# Side-chain changes in a minibinder against a Chloroflexota repressor

The target, a transcriptional repressor from a Chloroflexota bacterium (possibly a single domain of it), has this sequence: MTAPREIILSVIAQSSDHLSAEEILKRARRADPRLNKSVVYRNLSLLTSLGLISYTNLGNGRSEYELHRHPHHHHLVCRNCHRIFEFAPQTFARLERELNAAYGFAADLDHLAIFGLCAKCRAKKNMGGHHPHKL

The starting design is an 85-residue minibinder: MRPPIDPERYRRDLSILERKIKSSKMSDKDRKEALRILRRVRRAVDSGGDPKRLLIRLIVLMADYLAKDPSGSEMAEILSRLLRQ

In silico complex, binder last:
């Protein structure tokens, strides 16, 4: 007899990448076909609040989960091809101080998604002889 | 692609976790069970086995206590780190 929380965490732990709640439900149903969205979301919320998994908002209604990582990592999302790249910056301390000083904003710099154009998509635009895409 | 397990770091994390479980506010029954599972994790690592299923069972047992314990966030970080290995 396997509790939903055990199944859900097993699905996340067996993946080497991020998973959406929908993908987690699909894989979890292989172990227990009775699992539904509400059970999955409740357990994802609990595991996130305990710091065992991390939640990242990737935009356009996309949200993904993974085992919590320290040091934190962030995502670069290409607007054109929609590929996701991970990076682990050395520090965002200066950015945090600037946002606080300028706006009084306490930024959450643990799980950023930064949107732009990847190198391949930038190269295609530049090779076409069109106006360079400036970011 | 995940890096290979670093056995020395892994064993240090297990020892830290063991001490925190022993001093935790878990019930005696759950504390004994958590320590029993942790010994099995240690044996699996020592034999070159895969401790992942045992770690998941340990996390499930401890989950409700992690929110209550003063060192719960530290234990959650250790458990996450072990599980990623």
């Amino acid at each position: 007899m396997t509790a939903p929380r055990e199944i859900i965490l097993s699905v996340i732990a067996q993946s080497s990448d991020h998973l959406s709640a929908e993908e987690i439900l699909k894989r979890a149903r292989r172990a227990d076909p009775r699992l539904n969205k509400s059970v999955v979301y409740r357990n994802l919320s609990l595991l996130t609040s305990l710091g065992l998994i991390s939640y990242t908002n990737l935009g356009n209604g996309r949200s993904e989960y993974e085992l919590h990582r320290h040091p934190h990592h962030h995502h670069l999302v290409c607007r054109n091809c929609h590929r996701i790249f991970e990076f682990a910056p050395q520090t965002f301390a200066r950015l945090e101080r600037e946002l606080n000083a300028a706006y009084g904003f306490a930024a959450d710099l643990d799980h950023l998604a930064i949107f732009g154009l990847c190198a391949k998509c930038r190269a295609k635009k530049n090779m076409g002889g069109h106006h360079p895409h400036k970011l | 692609m995940r890096p290979p397990i670093d056995p020395e770091r892994y064993r240090r994390d297990l020892s830290i976790l063991e001490r925190k479980i022993k001093s935790s506010k878990m019930s005696d029954k759950d504390r004994k069970e958590a320590l029993r599972i942790l010994r099995r994790v240690r044996r699996a690592v020592d034999s070159g086995g895969d401790p992942k299923r045992l770690l998941i069972r340990l996390i499930v047992l401890m989950a409700d206590y992690l929110a209550k314990d003063p060192s719960g966030s530290e234990m959650a970080e250790i458990l996450s780190r072990l599980l990623r290995q």

The binder's third and fourth helices face a site that includes the target's helical Arg5, Glu6, Leu9, Ser10 and Ala13, its loop residue Leu52, and the stretch from Leu67 to His70. All structures and binding effects here are computational predictions, with no experimental measurement behind them. Each step changes the binder and is compared with the current lead, the best design up to that point.

## Ile56→Val

Ile56, in helix 3, rests against target Glu6 and Ser10. The predicted effect of Ile56→Val is that binding gets neither stronger nor weaker, so the starting design stays. Valine trades target Ser10 for Leu9, suggesting that either branched side chain fits.

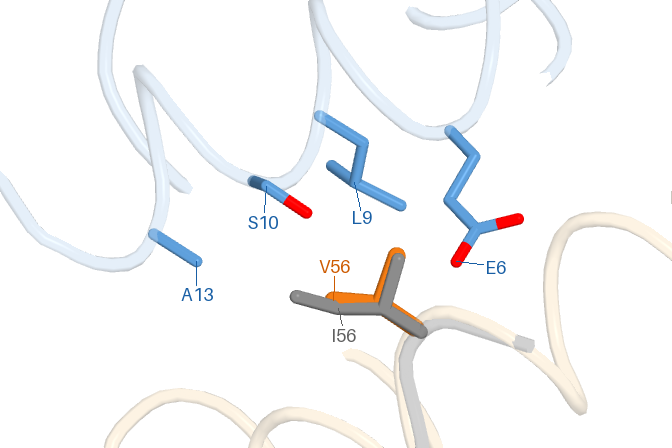
Ile56→Val beside target Glu6, Leu9, Ser10 and Ala13, with the old side chain gray, the new one orange and target residues blue. Here and below, any dashes link polar atoms that lie close in one sampled model; a bond that most other predictions lack is treated as absent in the text.

## Ile59→Ala

Ile59, also in helix 3, contacts target Leu9 and Leu52. This variant is predicted to bind more strongly and becomes the current lead. Alanine keeps only target Leu52, but binder Ala76 and Leu79 now reach target Gly51 and Leu52, respectively. Less bulk may let helix 4 settle against that loop.

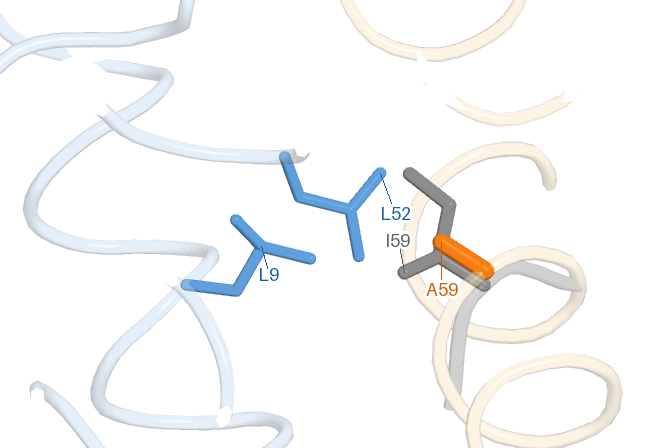
Ile59→Ala with target Leu9 and Leu52.

## Leu83→Val

Leu83, in helix 4, lies against target Leu67. In the model, Leu83→Val lowers affinity, and leucine is kept. Valine still touches target Leu67, so the contacts give no clear explanation, though its shorter reach and poorer suitability for helices could matter.

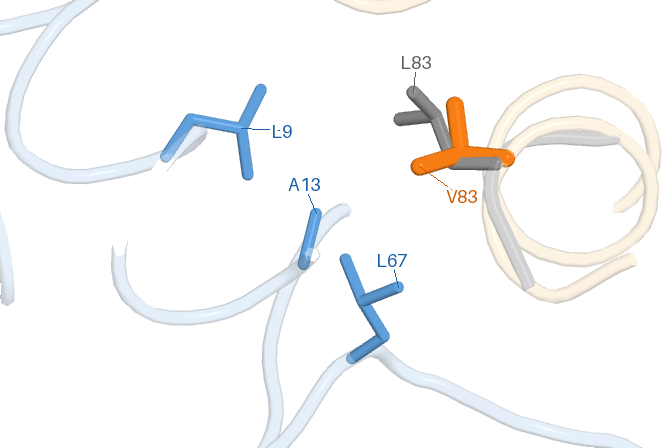
Leu83→Val with target Leu9, Ala13 and Leu67.

## Arg57→Thr and Arg84→Gln

Arg57 grazes target Glu6. Arg84 lies along target Leu67 and the like-charged Arg69, hydrogen-bonding to the backbone of Leu67 and His68. Together the changes reduce predicted affinity and are dropped. Thr57 hydrogen-bonds to target Glu6, while Gln84 keeps the His68 bond but loses that to Leu67. Neither change can be blamed individually.

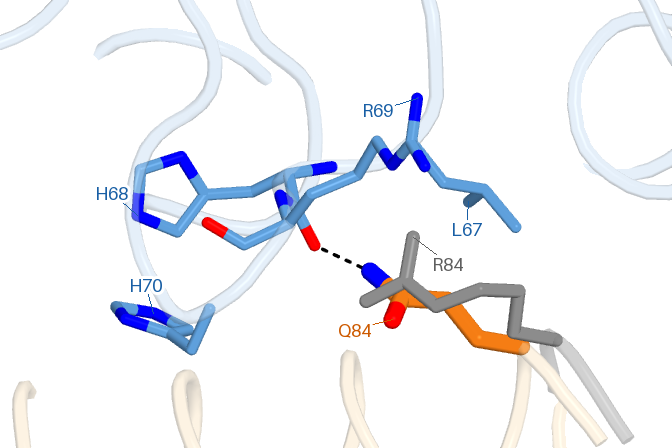
Arg84→Gln with target Leu67, His68, Arg69 and His70.

## Asp64→Tyr

Asp64, in helix 3, has only marginal contact with target Arg5. Relative to the current lead, Asp64→Tyr seems to disfavor the modelled complex and is set aside. Tyrosine finds no stable partner, and binder Ser80 loses its hydrogen bond to the target His68 backbone. Removing a negative charge near Arg5 may also contribute.

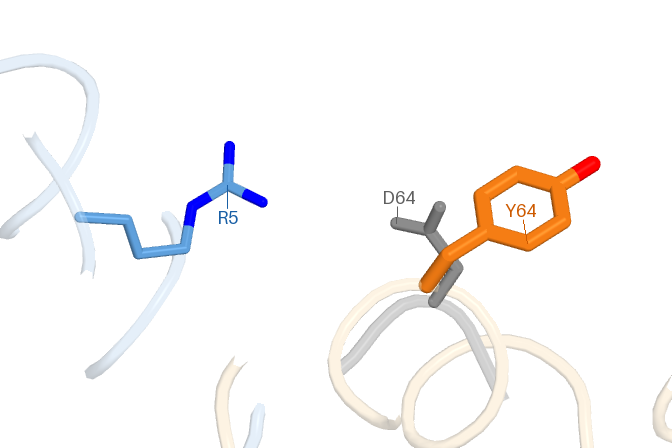
Asp64→Tyr with target Arg5.

## Arg84→Lys

Arg84 hydrogen-bonds to the target backbone at Leu67 and His68, close to Arg69. The expected effect of Arg84→Lys is that binding gets much weaker, so arginine stays. Lysine keeps the packing but loses the hydrogen bonds. It probably suffers the repulsion from target Arg69 without the compensation that arginine's guanidinium group provides.

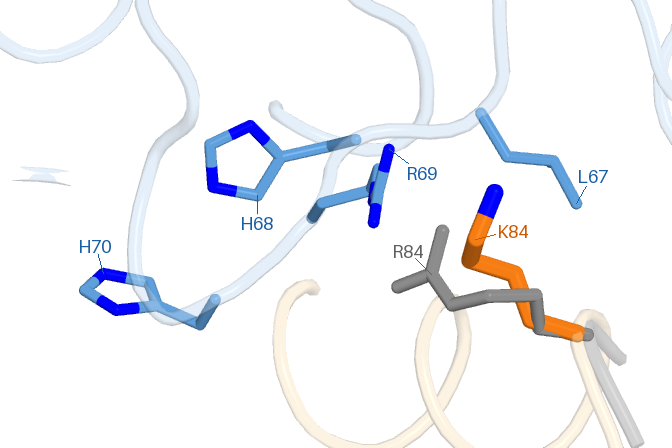
Arg84→Lys with target Leu67, His68, Arg69 and His70.

## Ala63→Val

Ala63, in helix 3, only brushes target Arg5 and Leu50. The valine variant is expected to bind more strongly and takes over as the current lead. Val63 packs against target Arg5, Leu46 and Leu50, its extra methyl groups apparently filling a hydrophobic space that alanine leaves open.

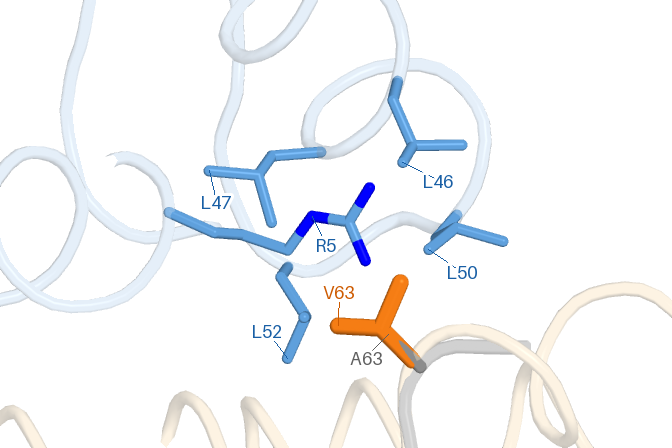
Ala63→Val with target Arg5, Leu46, Leu47, Leu50 and Leu52.

## Pro3→Gly

Pro3 sits in a loop with no lasting target contact. Pro3→Gly keeps computed affinity about the same and is not adopted. Glycine makes no stable contact either, so any added flexibility seems unimportant to the interface.

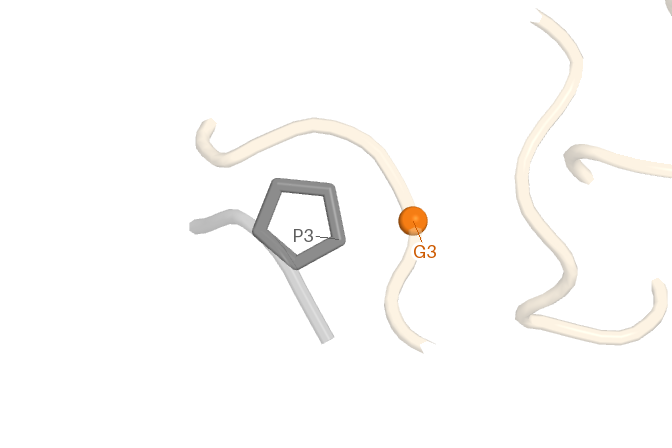
Pro3→Gly, with the old binder overlaid on the new pose and no target residue close enough to draw.

## Leu66→Phe and Leu79→Ile

Leu66, in helix 3, touches target Leu50 and Leu52, and Leu79, in helix 4, shares target Leu52. The pair of changes reduces predicted affinity, so both leucines remain. The new residues keep the same partners, but binder Asp64 loses its salt bridge with target Arg5. Altered shapes may shift the helices, though the separate effects are unresolved.

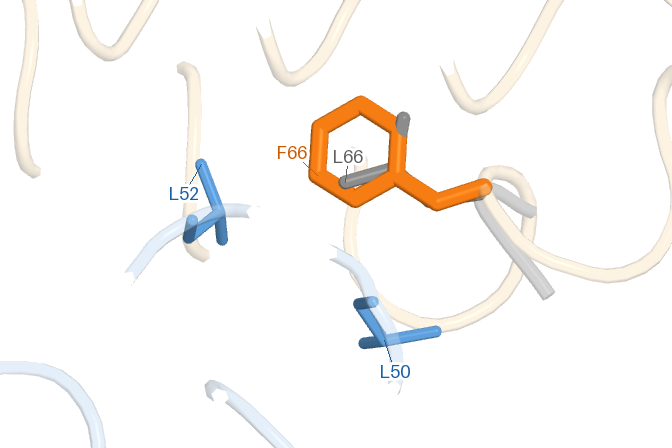
Leu66→Phe with target Leu50 and Leu52.

## Arg84→Tyr

In the current lead, Arg84 packs against target Leu67 and Arg69 and hydrogen-bonds to the His68 backbone. Arg84→Tyr seems to leave predicted complex formation unaffected, and arginine is retained. Tyrosine packs against and hydrogen-bonds to target Arg69. That bond and the relief of charge repulsion plausibly offset the lost contacts.

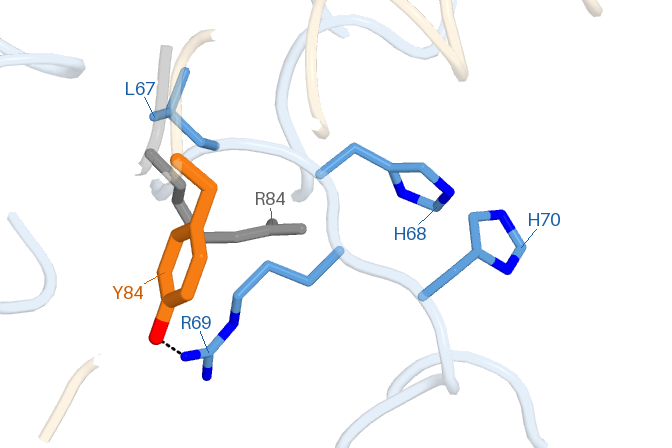
Arg84→Tyr with target Leu67, His68, Arg69 and His70.

## Arg84→Gly

This step removes the side chain that spans target Leu67, His68 and Arg69. The predicted effect is weaker binding, and the change is discarded. Glycine scarcely reaches target Leu67. Binder Ser80 and Arg81 pick up target His70 while Ala76 and Leu79 leave target Leu52, suggesting that helix 4 shifts without its anchor.

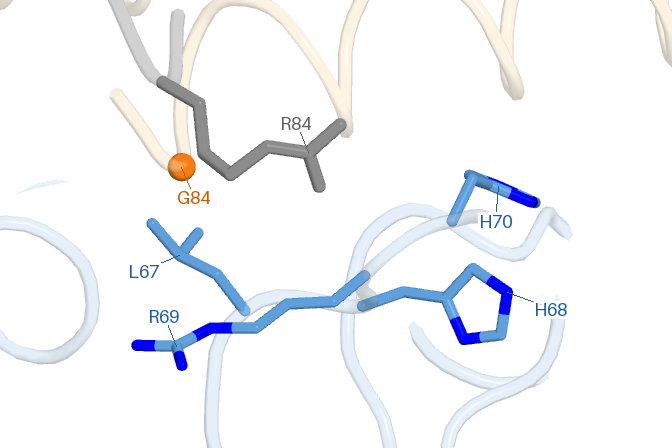
Arg84→Gly with target Leu67, His68, Arg69 and His70.

## Ile56→Val and Leu83→Met

Ile56 now touches target Ser10 and Ala13, and Leu83 touches target Leu67. The double variant is predicted to bind more strongly and becomes the current lead. Val56 contacts target Leu9 and Ser10, while the long, flexible Met83 spans target Leu9 and Leu67, although binder Asp64 loses its salt bridge. Valine alone made little predicted difference earlier, which hints at a role for methionine, but that was a different background and Met83 is never tried alone.

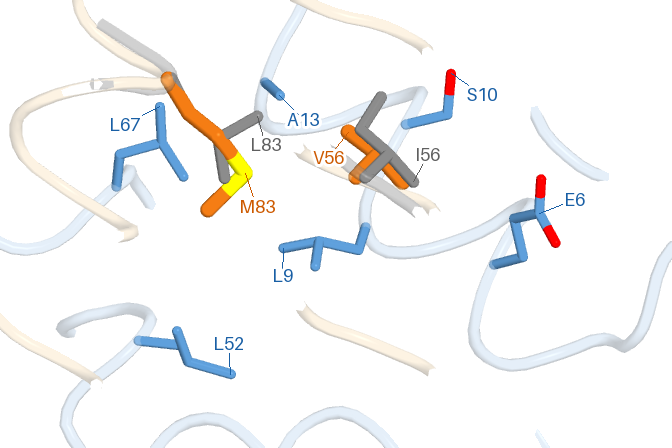
Ile56→Val and Leu83→Met with target Glu6, Leu9, Ser10, Ala13, Leu52 and Leu67.

## Ser47→Arg

Ser47, in helix 2, has no persistent target contact. Ser47→Arg keeps modelled affinity essentially unchanged and is not carried forward. Arginine also finds no partner, probably because this position lies away from the site.

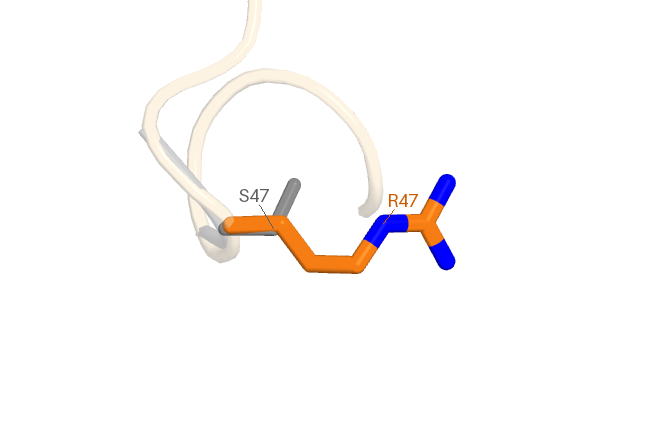
Ser47→Arg, with no target residue close enough to draw.

## Ser80→Leu and Met83→Arg

Ser80 rests against target His68 and hydrogen-bonds to its backbone, while Met83 covers target Leu9 and Leu67. These changes greatly reduce predicted affinity and are rejected. No reliable pose emerges, so new contacts cannot be described. Replacing a small hydroxyl side chain with a bulky one, or placing a charge between leucines, could each be responsible.

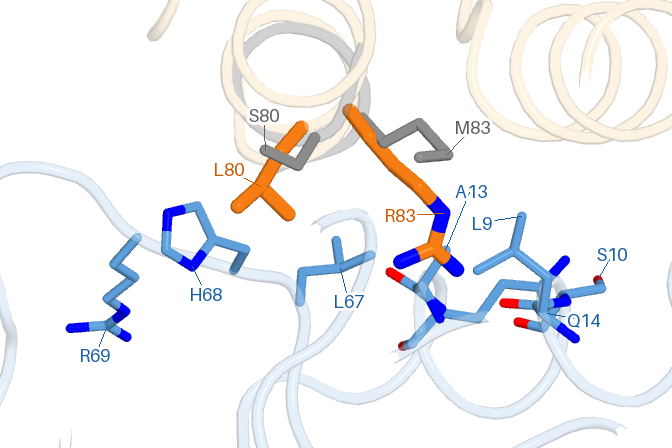
Ser80→Leu and Met83→Arg, overlaid on the earlier design's pose, with target Leu9, Ser10, Ala13, Gln14, Leu67, His68 and Arg69.

## Ala59→Thr

Ala59 makes only glancing contact with target Leu9 and Leu52. Relative to the current lead, Ala59→Thr seems to leave the predicted complex about as favorable, so alanine stays. Threonine packs against both leucines and binder Asp64 regains its salt bridge, but Ala76 loses target Gly51. The position appears to tolerate modest bulk, though less than that of isoleucine.

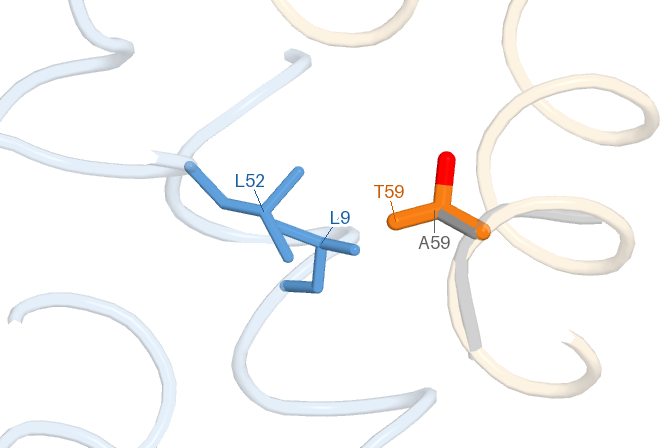
Ala59→Thr with target Leu9 and Leu52.

## Lys52→Glu

The binder's Lys52, in helix 3, touches target Ala13 and Gln14 and hydrogen-bonds to the Ala13 backbone. The computed effect of Lys52→Glu is weaker binding, and lysine is kept. Glutamate retains the packing but bonds to the target Gln14 backbone instead. These residues appear to end a target helix, where exposed carbonyl oxygens would suit a positive charge better.

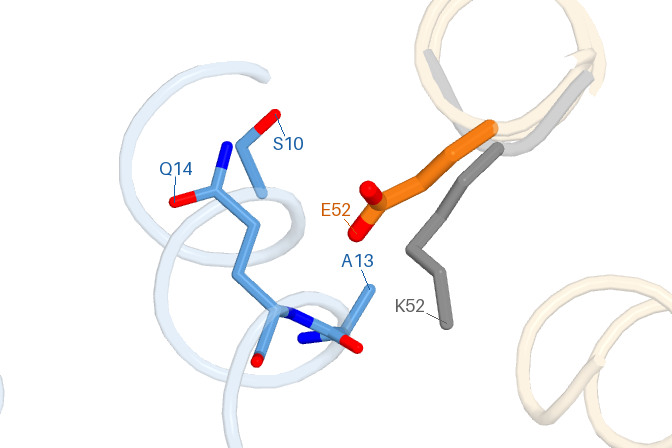
Lys52→Glu with target Ser10, Ala13 and Gln14.

## Met1→Pro

Met1, at the binder's amino terminus, holds no steady contact with the target. The proline variant is computed to bind about as strongly as the current lead, which stands. Proline likewise stays clear of the interface.

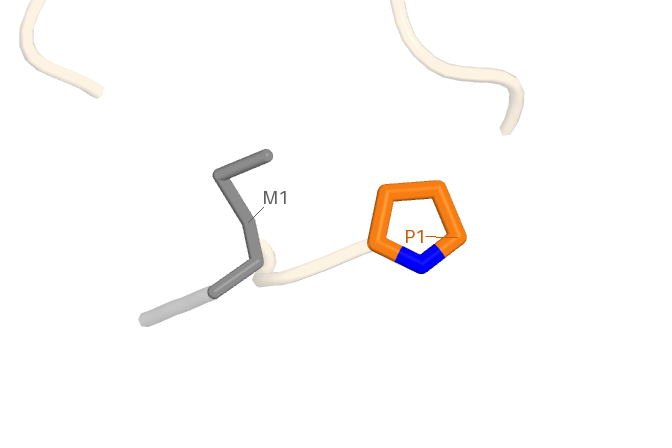
Met1→Pro, with the old binder overlaid on the new pose and no target residue close enough to draw.

## The resulting design

The best design carries Ile56→Val, Ile59→Ala, Ala63→Val and Leu83→Met. It is predicted to bind far better than the start, with a confidently modelled interface.

Its sequence is: MRPPIDPERYRRDLSILERKIKSSKMSDKDRKEALRILRRVRRAVDSGGDPKRLLVRLAVLMVDYLAKDPSGSEMAEILSRLMRQ

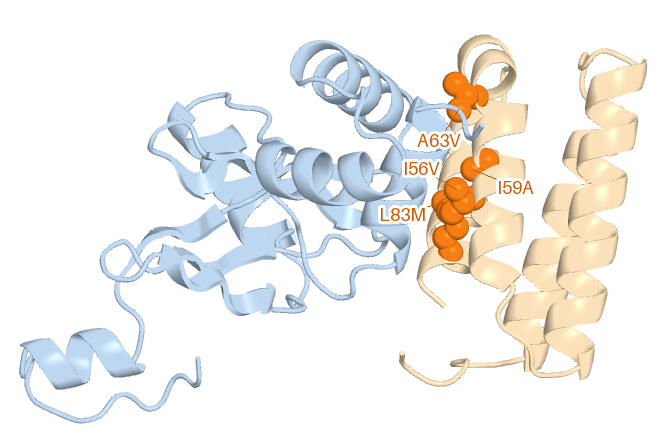
The whole final complex, with the target pale blue, the binder pale orange and side chains that differ from the start as orange spheres.

## What the target asks of a binder

The predictions favor a closely fitted hydrophobic core on helices 3 and 4. Valine suits position 63, against target Arg5, Leu46 and Leu50, and Val60 covers target Arg5 and Glu6. Position 59 does best with a small residue, alanine or threonine, which may help Leu66, Ala76 and Leu79 gather around target Leu52. Methionine at 83, paired with valine at 56, covers target Leu9 and Leu67.

At the edges, the models favor hydrogen bonds to the target backbone, from binder Lys52 to Ala13 and from Ser80 and Arg84 to His68. Position 84 appears to need a large side chain that can hydrogen-bond, with tyrosine serving about as well as arginine. The changes tried at positions 1, 3 and 47, outside the interface, offer no predicted gain.

The predictions argue against lysine or glycine at 84, glutamate at 52, isoleucine at 59, tyrosine at 64 and valine at 83. They also disfavor Thr57 with Gln84, Phe66 with Ile79 and, especially, Leu80 with Arg83, although these are judged only as pairs.